# Minibinder variants against a Burkholderia universal stress protein

The target is a universal stress protein from Burkholderia.

Target sequence: MVMYERILAPIDGSTTSQHAFEVALAIAREDRAELIPLYVVEVPLVAYETPGGDPKFVYEALLKEGERLANEALATMRRAGVCGMPRVVEIDAHGDSIPGRILEEARAARCDLVVMGTHGRRGVKRLMLGSVAEHFVRISCCPVLLVPDTALHCRNPDGSRTSNPKTPS

Starting binder: SLLEEFAEEIARYLSASSDLNVVAYYRENGVLKKKVYGNGEPPSLYDLKDDLKKKDYVIIFVQPKKR

Folding the sequences together gives this model.
């Protein structure tokens, strides 16, 4: 039986990443592992190329969102009794894409599992995998647990509405 | 089922096009199922908390093949 010690969970505010975080949390709680939610700040190229654009303003807005998500994740972890500290990091002009930065963070923290959604906030629902997930599984230094969006693939209400209404009335 | 079909599609895609071991875990109607693609050693699946135990789900475990 494998017991994980440090789990990295990339988050981006999407429902898919939130579901993946919940799975990571459950595993970390069961294994008594440290959990590290990770938000990667990437300023879109369009912010640099749009006339009148302000990349610094976009960066600051994304950083603020990342800090909000990290604080929410930390609060959830504390309520579940799971140790760890979220990280908010950025890619730079010389860095790789988001998958490359996730790899750097996984190595630096010596993570032995990465738990991530199949799609990020830019994901197209019909694609099997988002570009981050597909790329990362091929470069990862440790096992990867992919978590699909259950709302897309688990909406199978098996007729729950009839529920036995041995209700008086 | 849609969950099984989705998990199989992803797992076949990953195992066929790369040097990866893939294990799909899915729970449908309270029944846990597992399929192994490649020569991977499947990890044990831990029980999840109440909300996730009451829902169907799929998760896919991926790791590099060893030489």
């Amino acid at each position: 039986m494998v017991m994980y010690e440090r789990i990295l969970a990339p988050i981006d505010g999407s429902t898919t990443s939130q579901h993946a975080f919940e799975v990571a949390l459950a595993i970390a709680r069961e294994d008594r592992a440290e959990l590290i939610p990770l938000y990667v700040v990437e300023v879109p190229l369009v912010a640099y190329e749009t006339p009148g654009g302000d990349p610094k303003f976009v960066y600051e807005a994304l950083l603020k969102e990342g800090e909000r998500l990290a604080n929410e994740a930390l609060a959830t972890m504390r309520r579940a009794g799971v140790c760890g500290m979220p990280r908010v990091v950025e890619i730079d002009a010389h860095g790789d894409s988001i998958p490359g930065r996730i790899l750097e963070e996984a190595r630096a923290a010596r993570c032995d599992l990465v738990v991530m959604g199949t799609h990020g906030r830019r994901g197209v629902k019909r694609l099997m995998l988002g570009s981050v997930a597909e790329h990362f599984v091929r470069i990862s230094c440790c096992p990867v647990l992919l978590v699909p969006d259950t709302a897309l693939h688990c909406r199978n209400p098996d007729g729950s509405r009839t529920s036995n209404p041995k209700t008086p009335s | 089922s849609l969950l099984e079909e989705f998990a199989e599609e992803i797992a076949r895609y990953l195992s066929a096009s790369s040097d990866l071991n893939v294990v799909a875990y899915y729970r449908e109607n309270g029944v846990l199922k597992k399929k192994v693609y490649g020569n991977g050693e499947p990890p044990s699946l831990y029980d999840l908390k109440d909300d996730l135990k009451k829902k169907d789900y799929v998760i896919i475990f991926v790791q590099p093949k060893k030489r």

All structures and binding effects here are computed, not measured, and may be mistaken.

## Variant 1

The binder's leucine 2 goes to glutamate, leucine 45 to lysine and isoleucine 59 to leucine. Only Ile59, in strand 3, has a steady partner, the target's Leu145.

The modelled interface improves, making this the running best. Leu59 reaches the target's Val23 and Val147, perhaps because it branches farther from the backbone. Loop residue Lys45 meets the target's Val2 and hydrogen-bonds through the backbone to Tyr4. Either could contribute.

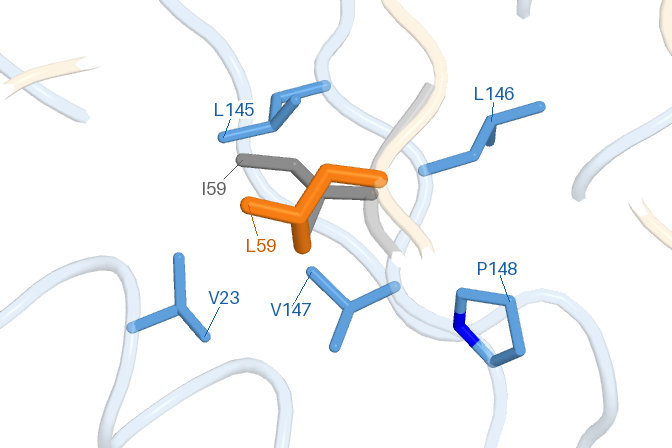
Isoleucine 59 (old, gray) to leucine (new, orange), with target Val23, Leu145 and Val147 in blue. Only one of the repeated predictions is pictured each time, with dashes for its possible hydrogen bonds; the text follows the consensus of the predictions, so the two can differ.

## Variant 2

Binder replacements are glutamate 2 to isoleucine, lysine 45 to glutamine and phenylalanine 61 to methionine. Glu2 grazes target His153, Lys45 holds Val2 and Tyr4, and strand residue Phe61 rests on Leu145.

Predicted binding is far weaker, and the variant is dropped. No reliable pose emerges, so the cause stays open.

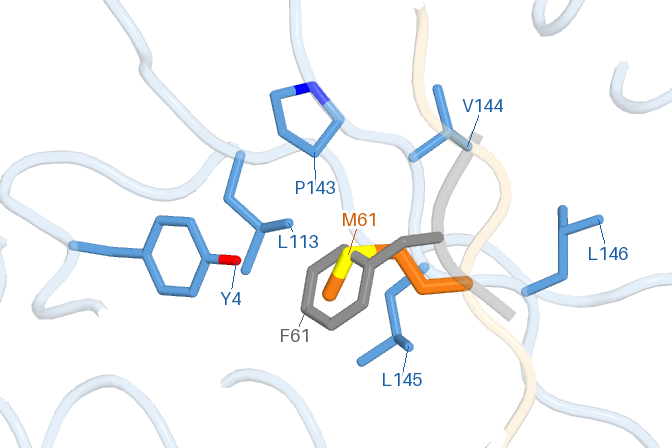
Phenylalanine 61 to methionine, near target Pro143 and Leu145.

## Variant 3

In the binder, leucine 14 goes to arginine, valine 58 to glycine and proline 64 to tyrosine. The old residues respectively meet target Leu129, meet Pro148, and brush Val137 and Ser140.

The modelled interface deteriorates sharply, and the running best stays. The binder cannot be placed confidently; a charge at a hydrophobic contact and a flexible glycine in strand 3 are both plausible liabilities.

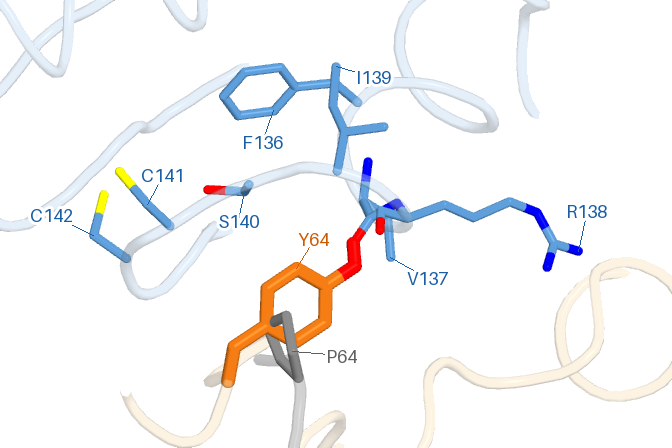
Proline 64 to tyrosine, beside target Val137 to Ser140.

## Variant 4

The binder takes phenylalanine 6 to isoleucine, serine 44 to proline and valine 58 to isoleucine. Phe6, in helix 1, touches target Pro148 and His153, Ser44 skims Val2, and Val58 meets Pro148.

Predicted binding is essentially unchanged, so nothing is kept. Ile6 has no steady partner, while binder Ile58 and Leu3 gain target Thr150, possibly compensating.

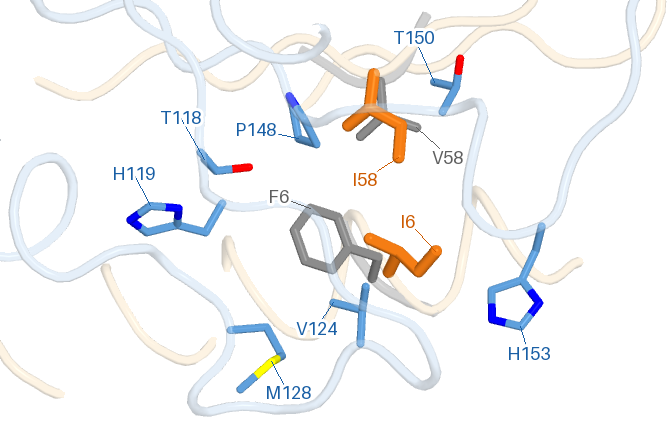
Phenylalanine 6 and valine 58, each to isoleucine, near target Pro148, Thr150 and His153.

## Variant 5

Binder glutamate 9 goes to isoleucine, leucine 52 to lysine and leucine 59 to isoleucine. Glu9 grazes target Leu127, loop residue Leu52 covers Val23 and Ile27, and Leu59 meets Val23 and Val147.

This variant is predicted to bind much more weakly and is discarded. The pose shifts, Lys52 finds no partner and Ile59 returns to target Leu145. Uncovering the hydrophobic patch around Val23 probably hurts.

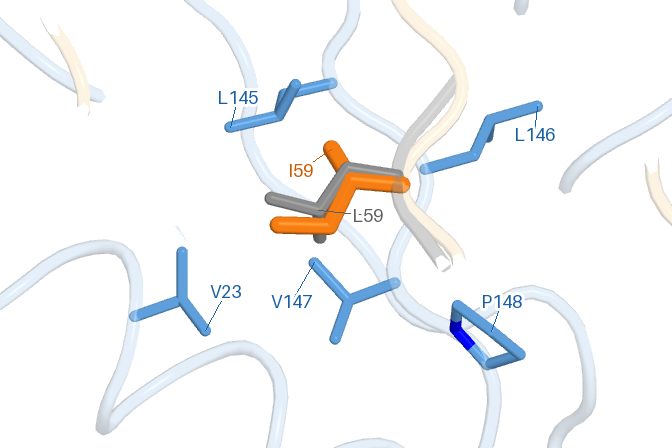
Leucine 59 to isoleucine, among target Val23, Leu145 and Val147.

## Variant 6

The binder receives glutamate 2 to leucine, phenylalanine 6 to leucine and leucine 59 to phenylalanine. Glu2 brushes target His153, Phe6 touches Pro148 and His153, and Leu59 sits against Val23 and Val147.

With far weaker predicted binding, the variant is set aside. No dependable pose results. A ring may be too bulky at 59, though that replacement is not isolated.

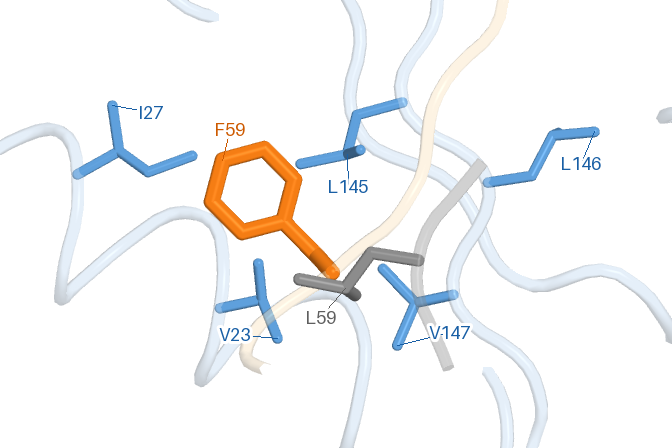
Leucine 59 to phenylalanine, laid onto the earlier design's pose, near target Val23 and Val147.

## Variant 7

Binder isoleucine 10 goes to valine, aspartate 50 to serine and isoleucine 60 to valine. Ile10 skims target Leu127 and Met128, Asp50 makes a backbone hydrogen bond to the like-charged Glu30, and Ile60 pairs backbones with Leu146.

The modelled interface deteriorates severely, leaving the running best in place. These modest trims yield no trustworthy pose, and the old contacts do not explain why.

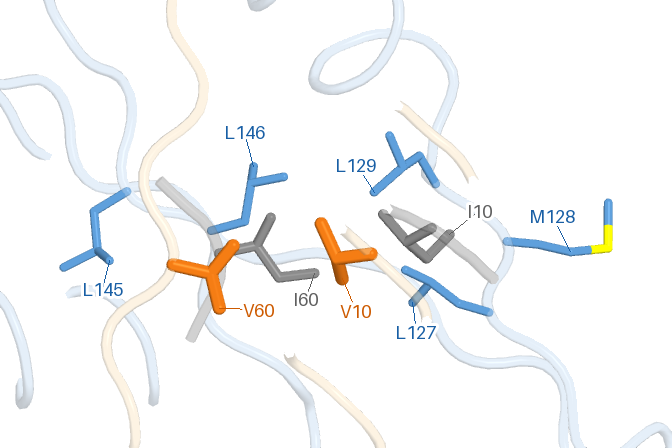
Isoleucines 60 and 10 to valine, near target Leu146 and Met128.

## Variant 8

The binder's serine 44 goes to proline, proline 64 to lysine and lysine 66 to proline. Ser44 grazes target Val2, Pro64 at the end of strand 3 brushes Val137 and Ser140, and Lys66 has no steady partner.

Tighter binding is predicted, and all three replacements carry forward. Lys64 hydrogen-bonds to the backbone of target Arg138 and lies along Ile139, while Pro44 settles against Val2. The lysine is the likelier contributor, since Pro44 also appeared in the neutral variant 4.

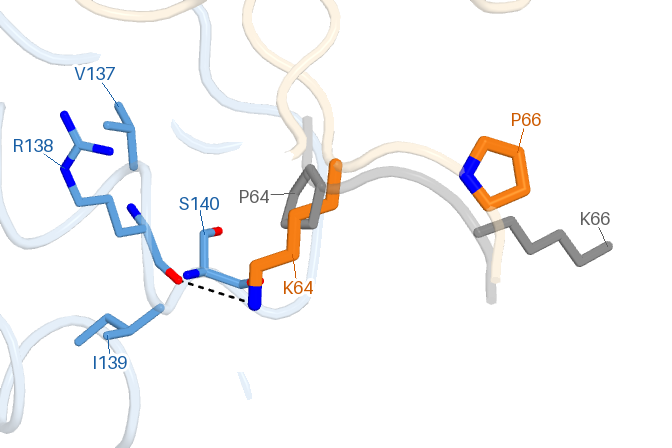
Proline 64 to lysine and lysine 66 to proline, near target Arg138 and Ile139.

## Variant 9

Binder replacements are isoleucine 10 to serine, serine 18 to lysine and leucine 59 to methionine. Ile10 now touches target Thr118 and Met128, Ser18 is unengaged, and Leu59 meets Val23 and Val147.

The modelled interface holds level, and the running best stands. Ser10 finds target Leu129, and Met59 spans Val23 and Leu145. Methionine's flexible, nonpolar chain apparently substitutes for leucine.

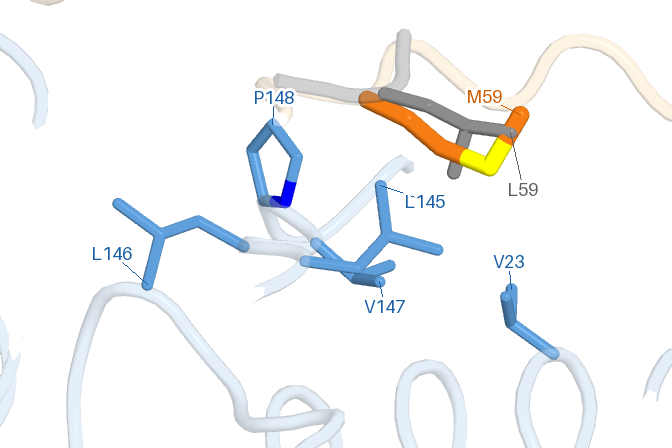
Leucine 59 to methionine, with target Val23 and Leu145.

## Variant 10

Along binder strand 3, valine 58 goes to methionine, leucine 59 to isoleucine and valine 62 to phenylalanine. Val58 meets target Pro148, Leu59 meets Val23 and Val147, and Val62 touches Val137 and Leu146 while pairing backbones with Val144.

Binding is predicted to be much weaker, and none is retained. Phe62 keeps valine's contacts, but Ile59 again abandons target Val23, and binder helix 1 loses its grip on Met128. Crowding by the ring could contribute.

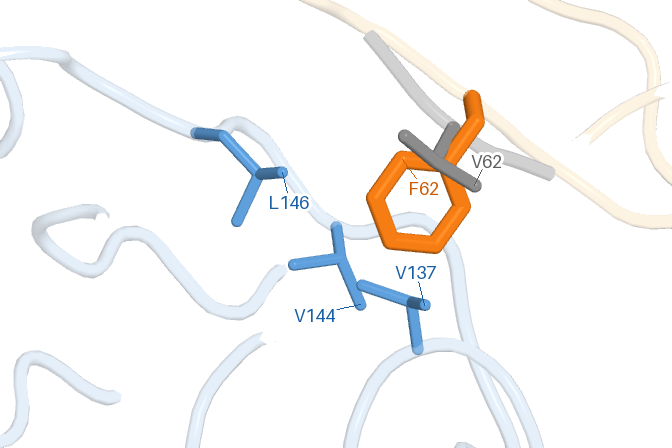
Valine 62 to phenylalanine, among target Val137, Val144 and Leu146.

## Variant 11

The binder takes phenylalanine 6 to isoleucine, tyrosine 46 to phenylalanine and aspartate 50 to tyrosine. Phe6 touches target Pro148; in the loop, Tyr46 meets Ile27 and Asp50 grazes Glu30.

The modelled interface improves, giving a new running best. Ile6 meets target Leu127 and Thr150, Phe46 contacts Tyr4, Ile27 and Leu145, and Tyr50 covers Ile27 and Glu30. Broader hydrophobic cover and one less acid beside Glu30 may explain the gain.

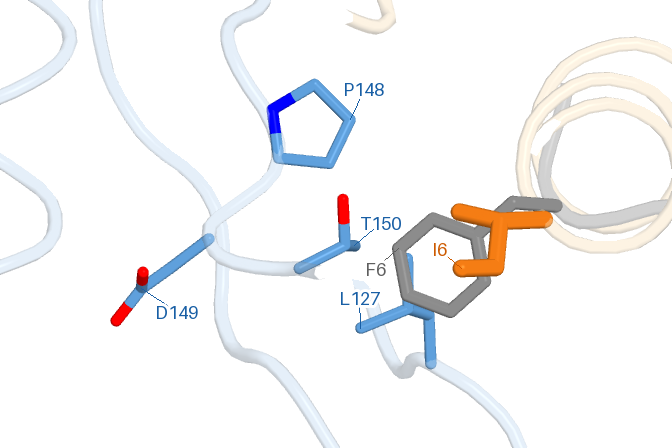
Phenylalanine 6 to isoleucine, near target Leu127 and Thr150.

## Variant 12

Binder isoleucine 6 goes to valine, glutamate 9 to arginine and lysine 45 to glutamate. Ile6 touches target Leu127 and Thr150, Glu9 skims Arg126 and Leu127, and Lys45 now only brushes Val2.

Predicted binding hardly moves, so the running best remains. Val6 finds target Pro148 and Arg9 finds Met128. The two charge reversals suggest that neither site demands a particular charge.

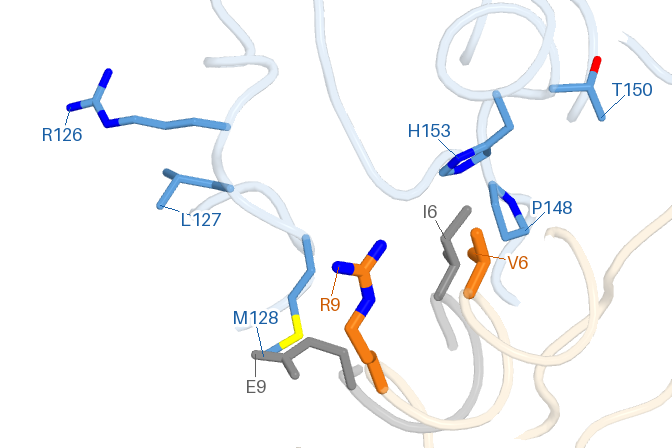
Isoleucine 6 to valine and glutamate 9 to arginine, near target Pro148 and Met128.

## Variant 13

In the binder, glutamate 9 goes to glycine, lysine 55 to asparagine and isoleucine 60 to leucine. Glu9 grazes target Arg126 and Leu127, Lys55 is unengaged, and Ile60 holds Leu146 by backbone and side chain.

The modelled interface is about as good as before, and the variant is not adopted. Leu60 preserves both interactions, and the lost side chains probably contributed little.

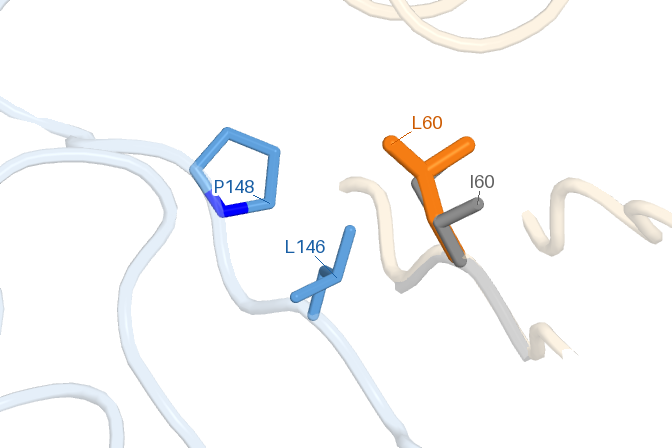
Isoleucine 60 to leucine, beside target Leu146 and Pro148.

## Variant 14

Binder isoleucine 6 goes to glutamate, tyrosine 50 to aspartate and lysine 64 to proline. Ile6 meets target Leu127 and Thr150, Tyr50 covers Ile27 and Glu30, and Lys64 holds Arg138 and Ile139.

This combination is predicted to bind more weakly and is dropped. Glu6 makes only glancing contacts, Asp50 puts like charge beside target Glu30, and Pro64 cannot donate the hydrogen bond to Arg138. Each could cost something.

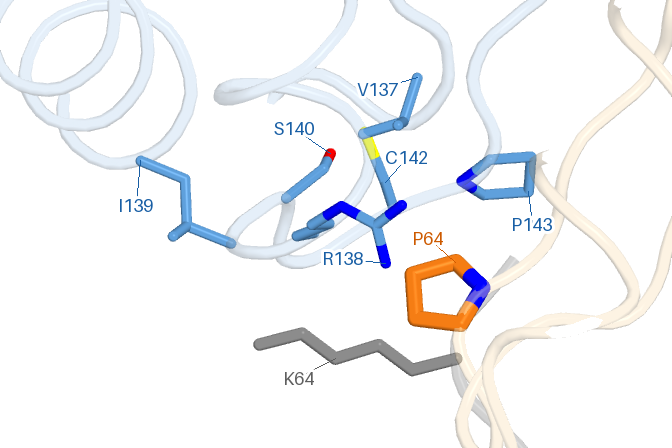
Lysine 64 to proline, near target Arg138, Ser140 and Cys142.

## Variant 15

The binder receives isoleucine 6 to glutamate, lysine 55 to arginine and valine 58 to threonine. Ile6 touches target Leu127 and Thr150, Lys55 has no steady partner, and Val58 meets Pro148.

Predicted binding stays about the same, as does the running best. Arg55 forms a salt bridge with target Glu22, perhaps offsetting the looser contacts of Glu6 and Thr58. Glu6 is tolerated here, pointing toward positions 50 and 64 in variant 14.

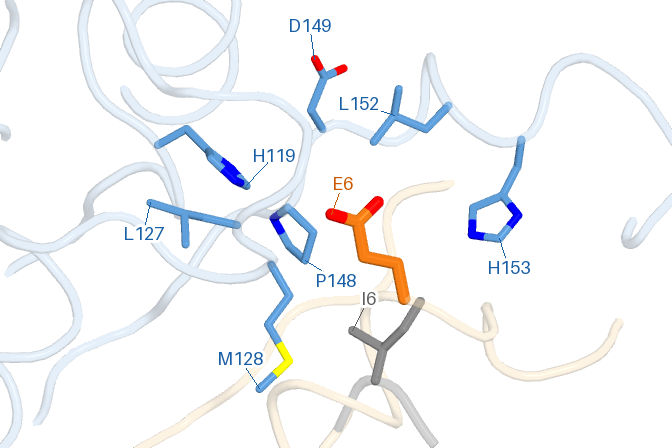
Isoleucine 6 to glutamate, near target Met128, Asp149 and His153.

## Variant 16

Binder glutamate 5 goes to arginine, asparagine 39 to serine and tyrosine 57 to threonine. Neither Glu5 in helix 1 nor the two loop residues steadily touch the target.

The modelled interface improves, and this becomes the running best. The new residues are equally unengaged, but binder Tyr13, Lys45 and Lys54 gain contacts with target Met128, Tyr4 and His19, respectively. Any effect is presumably indirect.

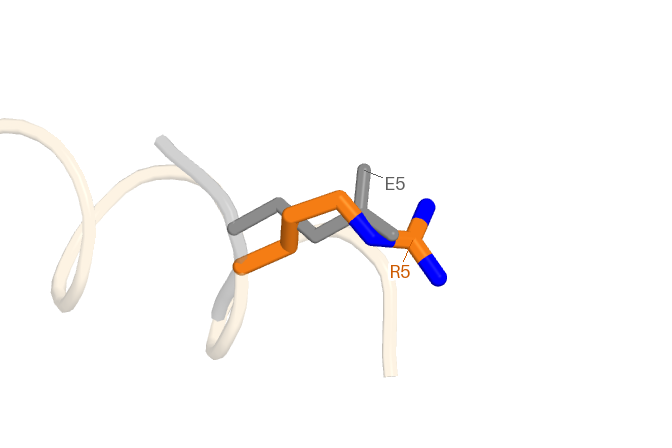
Glutamate 5 to arginine, with no target residue close enough to draw.

## Variant 17

Binder isoleucine 6 goes to histidine, leucine 20 to tyrosine and lysine 64 to tryptophan. Ile6 meets target Thr150 and His153, Leu20 in strand 1 brushes Val137 and Arg138, and Lys64 holds Arg138 and Ile139.

Far weaker binding is predicted, and the variant is discarded. His6 moves to target Met128 and Tyr20 leans on Val137 and Arg138, but Trp64 loses the hydrogen bond and binder Tyr50 releases Asp31. These losses probably outweigh the gains.

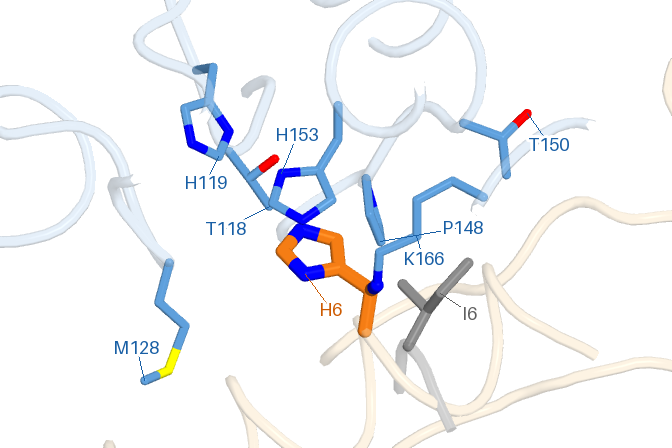
Isoleucine 6 to histidine, near target Met128, Thr150 and His153.

## What the predictions favor

The best design is variant 16, with a confidently modelled interface and much tighter predicted binding than the start.

Final binder: SELERIAEEIARYLSASSDLNVVAYYRENGVLKKKVYGSGEPPPKFDLKYDLKKKDTVLIFVQKKPR

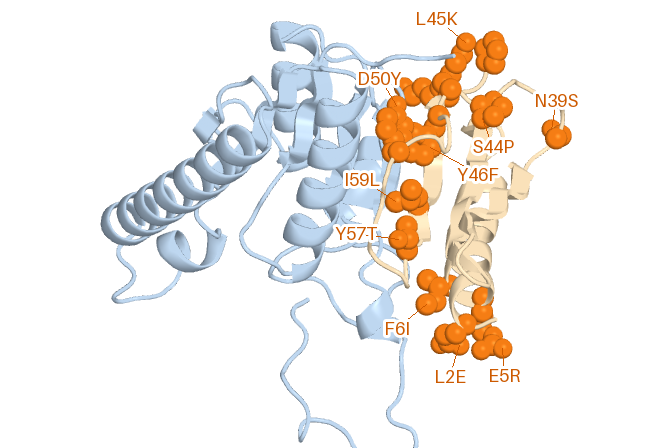
The final complex, target pale blue and binder pale orange, with side chains that differ from the start as orange spheres.

The predictions favor a binder strand whose residues 60 and 62 pair backbones with target Leu146 and Val144. Along it, they favor nonpolar side chains: leucine or methionine at 59 to reach target Val23, isoleucine or leucine at 60, phenylalanine at 61 and valine at 62. Lysine suits 64, where it can reach the backbone of target Arg138.

In the binder's loop, Phe46, Tyr50 and Leu52 cover the hydrophobic patch around target Val23 and Ile27, while Lys49 forms a salt bridge with Asp31. From helix 1, Tyr13 hydrogen-bonds to target Glu134 and joins Leu14 against Leu129. Binder positions 6 and 9 accept varied side chains.

The predictions argue against isoleucine or phenylalanine at 59, proline or an aromatic ring at 64, lysine at 52, and aspartate at 50 beside target Glu30. Because replacements always came in groups, these preferences remain inferences.